# Swapping side chains on a nanobody against Cse2/CasB

The target was the type I-E CRISPR-associated protein Cse2/CasB from Micrococcaceae.

Target sequence: MTGTTTKSEGGSGMSEIRDSMRELMGEVLARRDTDPRYRAGVARGLDMMTEHYAYPWVLRFVDQEKDKAAYLRAAGLCAAYRDIPQAGKPLGASLRALSLHRSGKKSLDPADPDVIASRLAGLQGQDLENAAATIRRFLDLARGSGVGFDFYRIGRLLSRWGNGFTEASQKVRSTTIGDYYGAWTFDAAGTSNDNPAGELN

Starting nanobody, numbered sequentially along the chain: QVQLQESGGGLVEAGGSLRLSCLGSGLISDLVLVGWFRQAPGKEREFVASIRIIDGRTNYADSVKGRFTISRDNAKNTVYLQMSSLKPEDTAVYYCAGVDLLVRSVWGQGTQVTVSS

The predicted pose of the binder on its target:
Amino acid sequence: MTGTTTKSEGGSGMSEIRDSMRELMGEVLARRDTDPRYRAGVARGLDMMTEHYAYPWVLRFVDQEKDKAAYLRAAGLCAAYRDIPQAGKPLGASLRALSLHRSGKKSLDPADPDVIASRLAGLQGQDLENAAATIRRFLDLARGSGVGFDFYRIGRLLSRWGNGFTEASQKVRSTTIGDYYGAWTFDAAGTSNDNPAGELN
Amino acid sequence: QVQLQESGGGLVEAGGSLRLSCLGSGLISDLVLVGWFRQAPGKEREFVASIRIIDGRTNYADSVKGRFTISRDNAKNTVYLQMSSLKPEDTAVYYCAGVDLLVRSVWGQGTQVTVSS
């Protein structure tokens, strides 16, 4: 009798919108600090050559084959970087915080890019696999800084990353730049003049 | 490619208002972000306001919130900075800047704003 509360009639419309990436990332976040075997297996998802070791924990969340790589890479990043705090902000905003932390400045100046801005420029032309590798390098730079990243949003970003030819792929790229240079600056306490448009399609 | 040119600077009394314009020589819609920076004598250039082109989301420095408004007029290929309740501390050269999809920045030449007390 492993009862299921899925029978509870909750919010009718809300129960139809399962977010399997959020479910996966919730599990990785809960287990990355307490289950070394789970963590080591999921972390193998970072590399195409070893990703199959992560399949037992990750693939049951993957609804469509086209999303498999994004799920594996994001879960792998979350597991491998357990010392990076989970934070509810888009990648560009975390990178902004990292640049400001490293420089001690109050704002970024596009005329004076640092190494993070330069790698963000390189990210724009990358496919999913290279983008995941670049994000890994950002996480390396963030170690010890206290700057957090949203591994769920990283997974959604990678699933939409594409090759840059569609409007959706271009939108996720341009949104990341906009968040880095200033569009996301408010109010970790839940009030934002940038407003809830941070929920990307 | 896109070149930016500011206008609208000048001398204004404290408490007054002024509107700066940033005109693009190419389509501003080709940029990801357009913003305003300012530099007072002897100080580093600082961020003032920005507008994200794809969706119009704005951001402001704490020192100007509630007094300055950034906006965009696509028909005129122009971004505006409406400044009100001006203070002597707002005296600076104001620069319009943009960032493109290749994360390259473009800058205007600057326009002087002087707020007298």

All structures and outcomes described here came from computer models, and none was measured in the lab.

## Design 1: S50L

Carrying S50L, the binder was predicted to bind much better than the starting nanobody. Position 50 lies in the binder's CDR2, where serine had only grazed Gly182 in a target loop. Leucine reached far enough to pack against that residue.

Glycine has no side chain, so it leaves a stretch of backbone open for a partner to lie against. The longer, nonpolar leucine probably covered a surface that the small, polar serine had left mostly bare. This design became the running best.

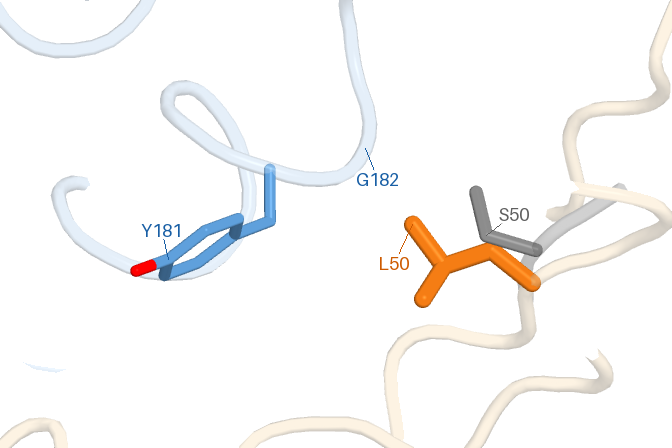
S50L beside target Tyr181 and Gly182, with the old side chain in gray, the new one in orange and the target's residues in blue. Throughout, dashed lines are the polar contacts of just the one model drawn; only those that persist from model to model count as bonds in the text.

## Design 2: V32L

The verdict on V32L was sharply reduced predicted binding. The binder's Val32, in CDR1, had rested against Ser174 and Ile177 on a target helix. With leucine there, the complex could not be modeled reliably, so there were no new contacts to compare.

Leucine is only one carbon larger than valine, but it branches farther from the backbone and fills a different shape. One plausible reading is that valine already fit closely against the helix and left no room for the extra reach. Val32 stayed.

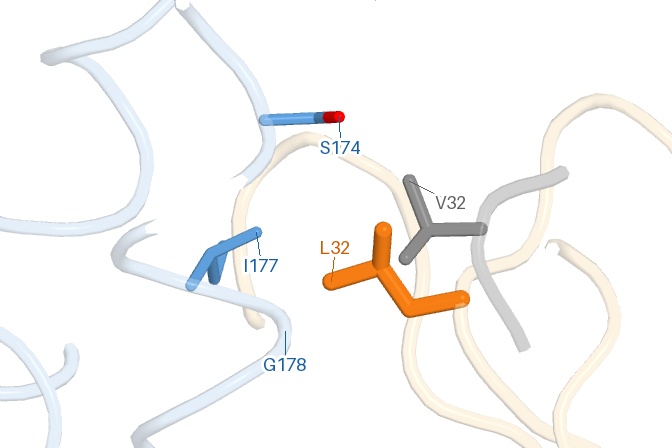
V32L with target Ser174, Ile177 and Gly178.

## Design 3: S105A

What was modeled here was S105A, and it appeared to impair binding severely. Ser105, in the binder's CDR3, had packed against target Pro110 and formed a hydrogen bond to its backbone. The alanine variant gave no trustworthy placement on the target.

Alanine is serine without the hydroxyl group, so the swap removed the side chain's ability to hydrogen bond while adding no bulk. That suggested the bond to Pro110 helped to anchor the nanobody. The running best kept its serine.

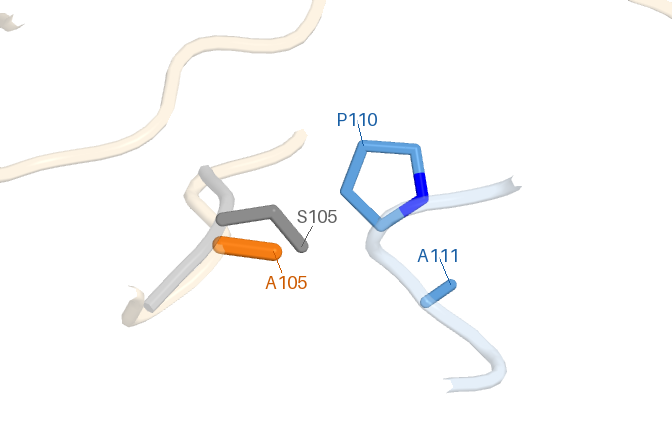
S105A next to target Pro110 and Ala111.

## Design 4: S105F

S105F greatly weakened predicted binding to the target. Phenylalanine still lay against target Pro110 and also reached Tyr181, but the hydrogen bond was gone. Nearby, the binder's Val99 lost its hold on both Pro110 and Tyr181, and its Val103 came away from target Leu120.

There were gains elsewhere, with binder Leu33 meeting target Gly178 and binder Arg57 hydrogen bonding to target Ser192, but they evidently did not compensate. The ring seems to have taken over surface that Val99 was already covering, at the cost of a polar anchor. The swap was dropped.

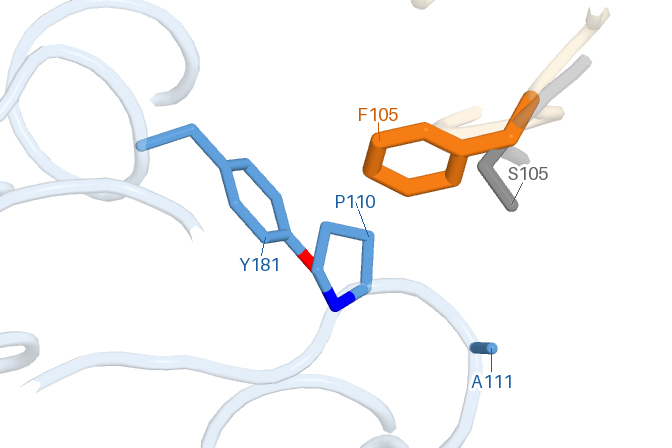
S105F among target Pro110, Ala111 and Tyr181.

## Design 5: S105E

With S105E, the binder's expected binding fell far below that of the running best. No dependable model of the complex emerged to show what replaced serine's contacts with target Pro110.

Glutamate is polar, but that does not make it a stand-in for serine. Proline's backbone offers a carbonyl oxygen that needs a hydrogen bond donor, and a charged glutamate cannot donate. Its greater length may have been a further problem. Ser105 was retained.

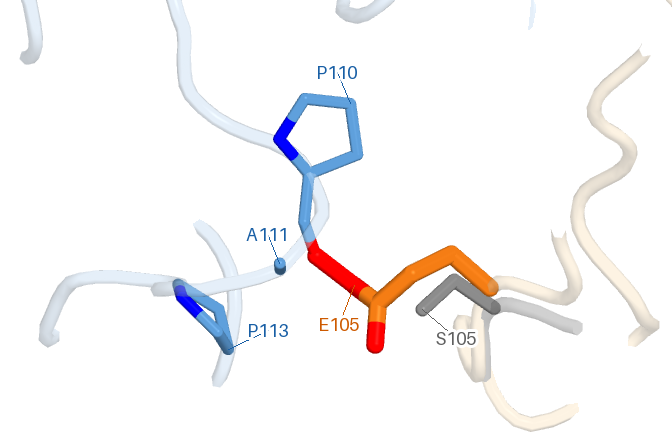
S105E near target Pro110, Ala111 and Pro113.

## Design 6: R52K

For R52K, the computed verdict was a large loss of binding. Arg52, in the binder's CDR2, had packed against target Gly178 and formed a salt bridge with Asp179. Lysine kept both interactions and added contact with target Ala183, but the nanobody shifted its position on the target.

The local contacts did not explain the loss. The shift may have been responsible, and preserving the positive charge and the salt bridge was clearly not enough to preserve the prediction. Lysine was not carried forward.

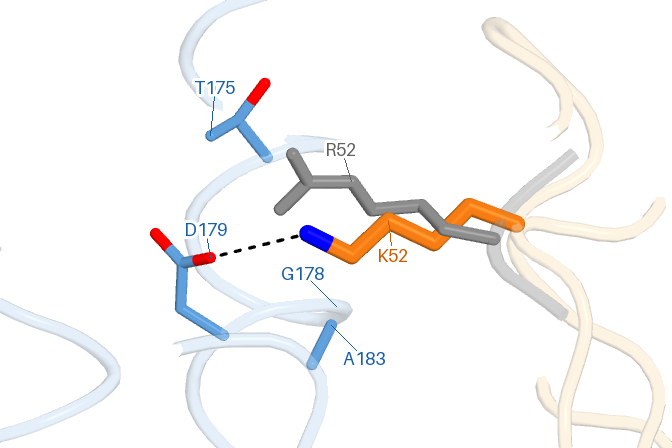
R52K with target Thr175, Gly178, Asp179 and Ala183.

## Design 7: D100E

The swap modeled next was D100E, and it appeared to damage binding badly. Asp100, in the binder's CDR3, had only brushed target Ile177, and the glutamate variant could not be placed with any certainty.

So faint a contact hardly accounts for so large an effect. The charge was unchanged and the side chain grew by just one methylene group. Perhaps the shorter residue helped to shape CDR3, whose neighboring residues did engage the target, but that remained a guess. Asp100 stayed.

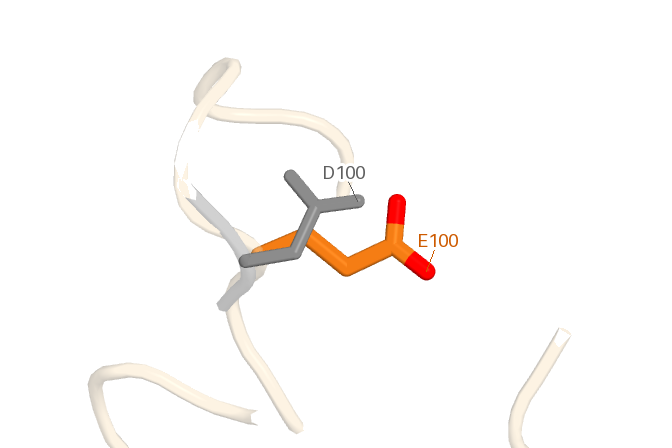
D100E, with no target residue close enough to be drawn.

## Design 8: R57L

R57L strengthened predicted binding by a wide margin. In the running best, the binder's CDR2 residue Arg57 had made only glancing contact with target Phe186. Leucine instead settled against Ala183 and Asn193, both in loop regions of the target.

Other parts of CDR2 adjusted too. Binder Leu50 gained contact with target Ala183, while binder Arg52 left Gly178 and packed against Thr175 and Ala183. Replacing a long, charged and little-used side chain with a compact nonpolar one probably let CDR2 close around the alanine's methyl group. This became the running best, carrying S50L + R57L.

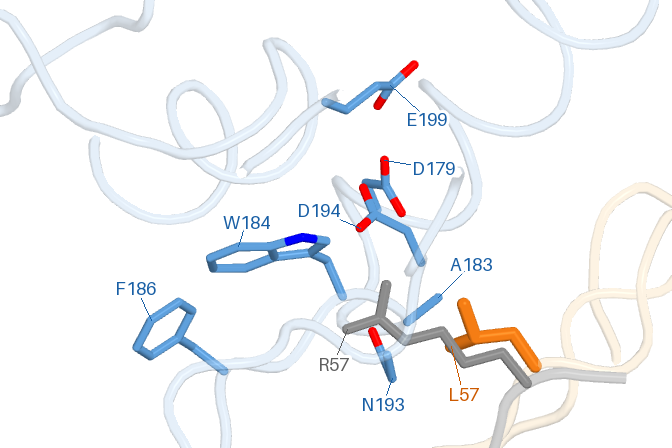
R57L with nearby target residues, including Ala183, Phe186, Asn193 and Asp194.

## Design 9: S105A

Carrying S105A, now on top of both new leucines, the binder was again predicted to be far weaker than the running best. This time the model was clear enough to inspect. Alanine still packed against target Pro110, and the only contact to disappear was the hydrogen bond to its backbone.

That was the cleanest evidence that the hydroxyl itself mattered. It also fit the results with phenylalanine and glutamate, neither of which could donate that bond. The better CDR2 did not make Ser105 dispensable, and it was kept.

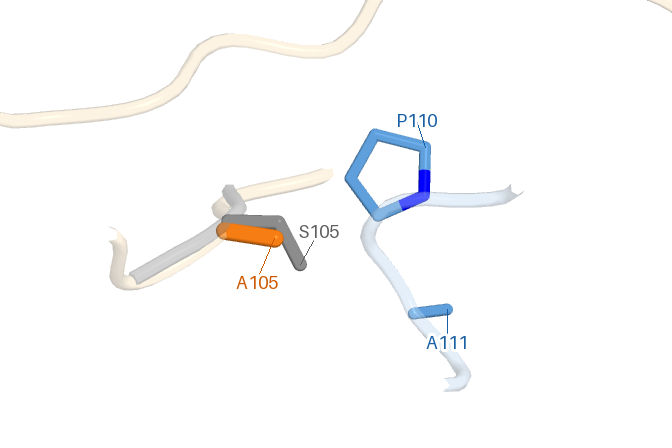
S105A beside target Pro110 and Ala111.

## Design 10: I54L

The verdict on I54L was reduced predicted binding, by a clear but not drastic amount. The binder's Ile54, in CDR2, had lain against Lys171 on a target helix, and leucine did the same. The visible difference was at binder Arg52, which lost its packing against target Thr175 and Ala183.

Isoleucine and leucine have the same atoms but branch at different points. Isoleucine's branch next to the backbone may have helped hold CDR2 in a shape that suited its neighbors. Ile54 remained.

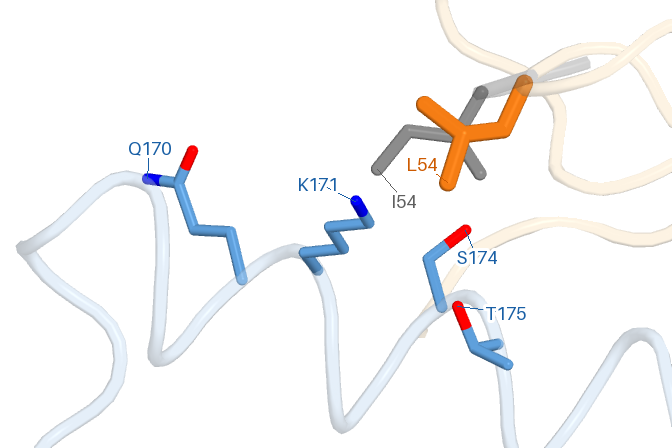
I54L with target Gln170, Lys171, Ser174 and Thr175.

## Design 11: L50Y

In the model, L50Y appeared to impair binding heavily. The binder's Leu50 had been nestled against target Gly182 and Ala183, and with tyrosine no credible arrangement of the complex was found.

Going from serine to leucine had helped here, but the benefit did not extend to a large, rigid ring. The likeliest inference is that the space beside this target loop held a medium-sized side chain and that tyrosine overfilled it. Leu50 was kept.

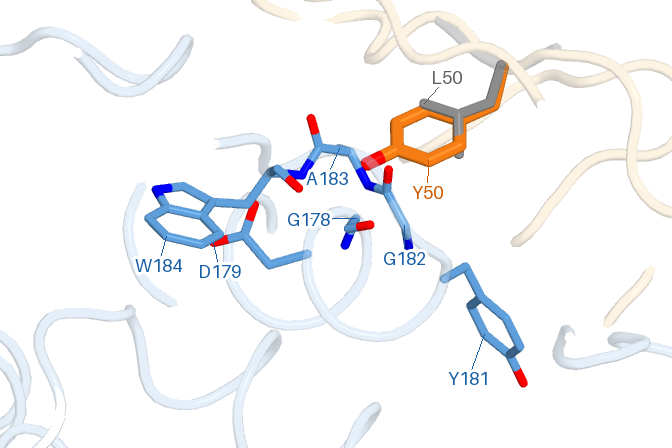
L50Y laid onto the earlier design's pose, near target residues including Tyr181, Gly182 and Ala183.

## Design 12: L57I + D100N

L57I + D100N left predicted binding essentially unchanged. In the binder's CDR2, isoleucine at 57 only skimmed target Ala183, whereas leucine had packed against both Ala183 and Asn193. In CDR3, asparagine at 100 brushed target Ile177 just as aspartate had.

Because the swaps came together, both could have been harmless, or one could have offset the other. Asparagine is about the size of aspartate but uncharged, so the result, set beside D100E, hinted that length mattered more than charge at position 100. Neither swap was adopted.

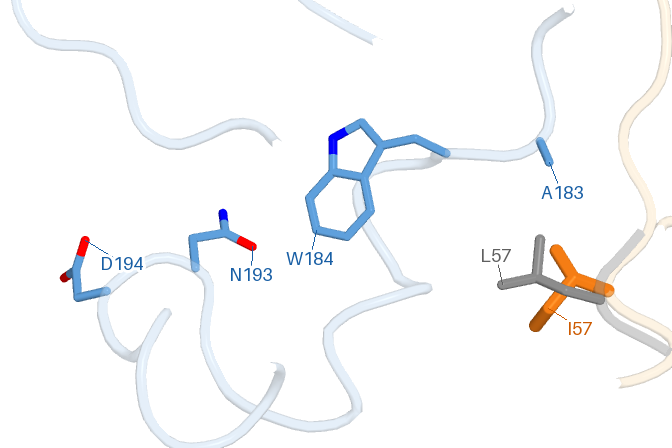
L57I with target Ala183, Trp184, Asn193 and Asp194.

## Design 13: L50S + T58I

With L50S + T58I, the binder was computed to bind much less well than the running best. Restoring serine at 50 reduced the packing on target Gly182 and Ala183 to a faint touch on Gly182. The binder's Thr58, also in CDR2, had been at the fringe of Ala183 and Asn193, and isoleucine made no lasting contact with the target.

The surrounding binder residues loosened as well. Arg52 moved from target Ala183 back to Gly178, Leu57 lost Asn193, and Asn59 lost Thr185. The first design makes the missing leucine a likely contributor, although the share due to T58I could not be separated. Both swaps were discarded.

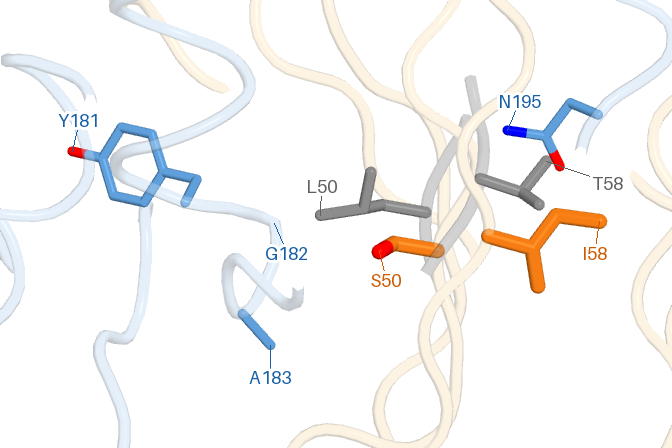
L50S + T58I with target Tyr181, Gly182, Ala183 and Asn195.

## Design 14: R52L + V103M

The predicted verdict on R52L + V103M was plainly improved binding. Leucine at 52 kept contact with target Ala183 but gave up arginine's packing on Thr175 and its salt bridge with Asp179. In the binder's CDR3, Val103 had touched target Leu120, Ala121, Ile177 and Tyr181. Methionine retained them all and extended to Ala117 and Tyr180.

These residues form a largely hydrophobic patch between target helices, which should suit methionine's long, flexible side chain. Leu52, meanwhile, joined the other CDR2 leucines around Ala183. Neither swap was tested alone, so the gain belonged to the pair, though it did show that this design could do without the salt bridge. Both entered the running best.

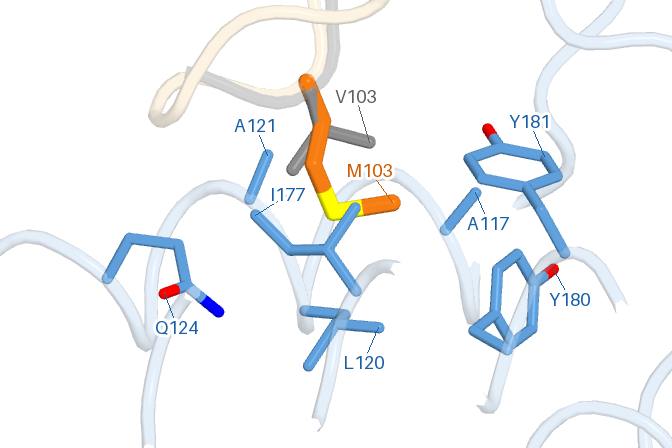
V103M among target Ala117, Leu120, Ala121, Gln124, Ile177, Tyr180 and Tyr181.

## Design 15: L50I + S105F

What was modeled in this case was L50I + S105F, and it appeared to weaken binding drastically. The pair replaced the binder's leucine against target Gly182 and Ala183, along with its serine bonded to Pro110. The resulting complex was too uncertain to read.

S105F had already fared badly alone and might explain the whole loss. The design therefore said little about whether isoleucine could serve at position 50. The running best was left as it was.

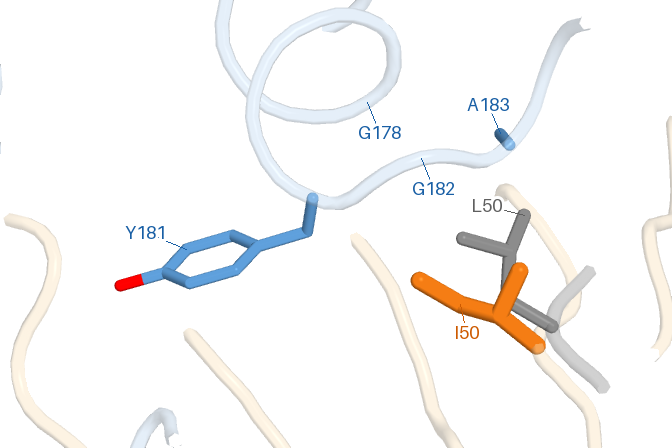
L50I with target Gly178, Tyr181, Gly182 and Ala183.

## Design 16: L52M + M103K

L52M + M103K greatly weakened expected binding to the target. The binder's Leu52 had rested on target Ala183, and its Met103 had filled the patch between the helices. After the swaps, the model offered no reliable binding position.

Lysine has roughly methionine's reach but ends in a positive charge, which would be costly to bury among target Leu120, Ile177 and the tyrosines. That makes M103K the more natural suspect, although L52M was never tested separately. Neither was kept.

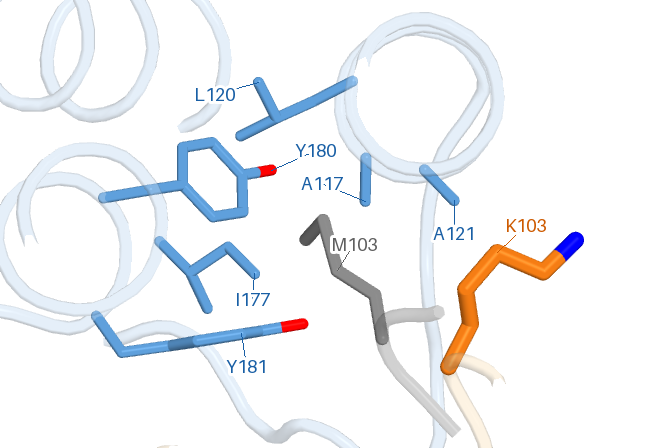
M103K laid onto the earlier design's pose, among target Ala117, Leu120, Ala121, Ile177, Tyr180 and Tyr181.

## What this target wants from a binder

The best design overall was design 14, carrying S50L + R52L + R57L + V103M. It was predicted to bind far better than the starting nanobody, and its interface was modeled with confidence.

Final sequence: QVQLQESGGGLVEAGGSLRLSCLGSGLISDLVLVGWFRQAPGKEREFVALILIIDGLTNYADSVKGRFTISRDNAKNTVYLQMSSLKPEDTAVYYCAGVDLLMRSVWGQGTQVTVSS

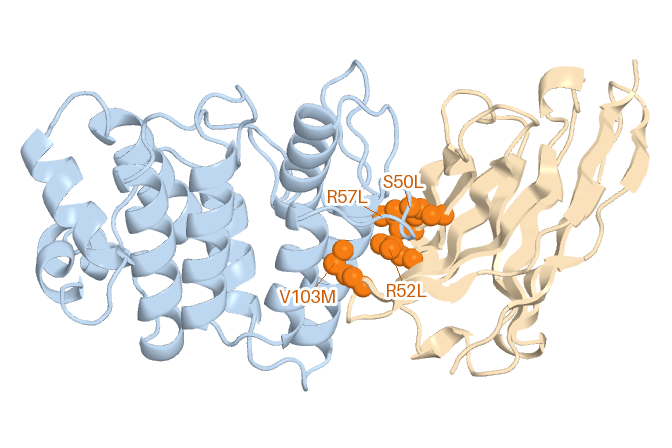
The whole final complex, with the target in pale blue, the binder in pale orange and the side chains that differ from the start as orange spheres.

The predictions favored medium-sized nonpolar side chains around the target's Gly182 and Ala183. Leucines at binder positions 50 and 57 each helped on their own, and Asn59 hydrogen bonded to the Gly182 backbone beside them. Leu52 was favored as a pair with Met103, whose flexible, uncharged side chain covered the helical patch that includes target Leu120, Ile177, Tyr180 and Tyr181.

At target Pro110, the models favored a small hydrogen bond donor, the binder's Ser105. Binder Val99, Phe37 and Trp107 packed around the same proline, and Arg45 formed a salt bridge with target Asp109, though none of those was varied. Along the helix bearing Lys171, Ser174 and Ile177, the binder's Val32 and Ile54 each did better than leucine.

The predictions argued against losing the hydroxyl at 105, putting tyrosine or serine at 50, lengthening Asp100 to glutamate, using lysine at 52 and, less certainly, placing a charge at 103. Overall, they favored filling loosely covered surface with side chains of the right size while leaving close fits and the Pro110 hydrogen bond intact.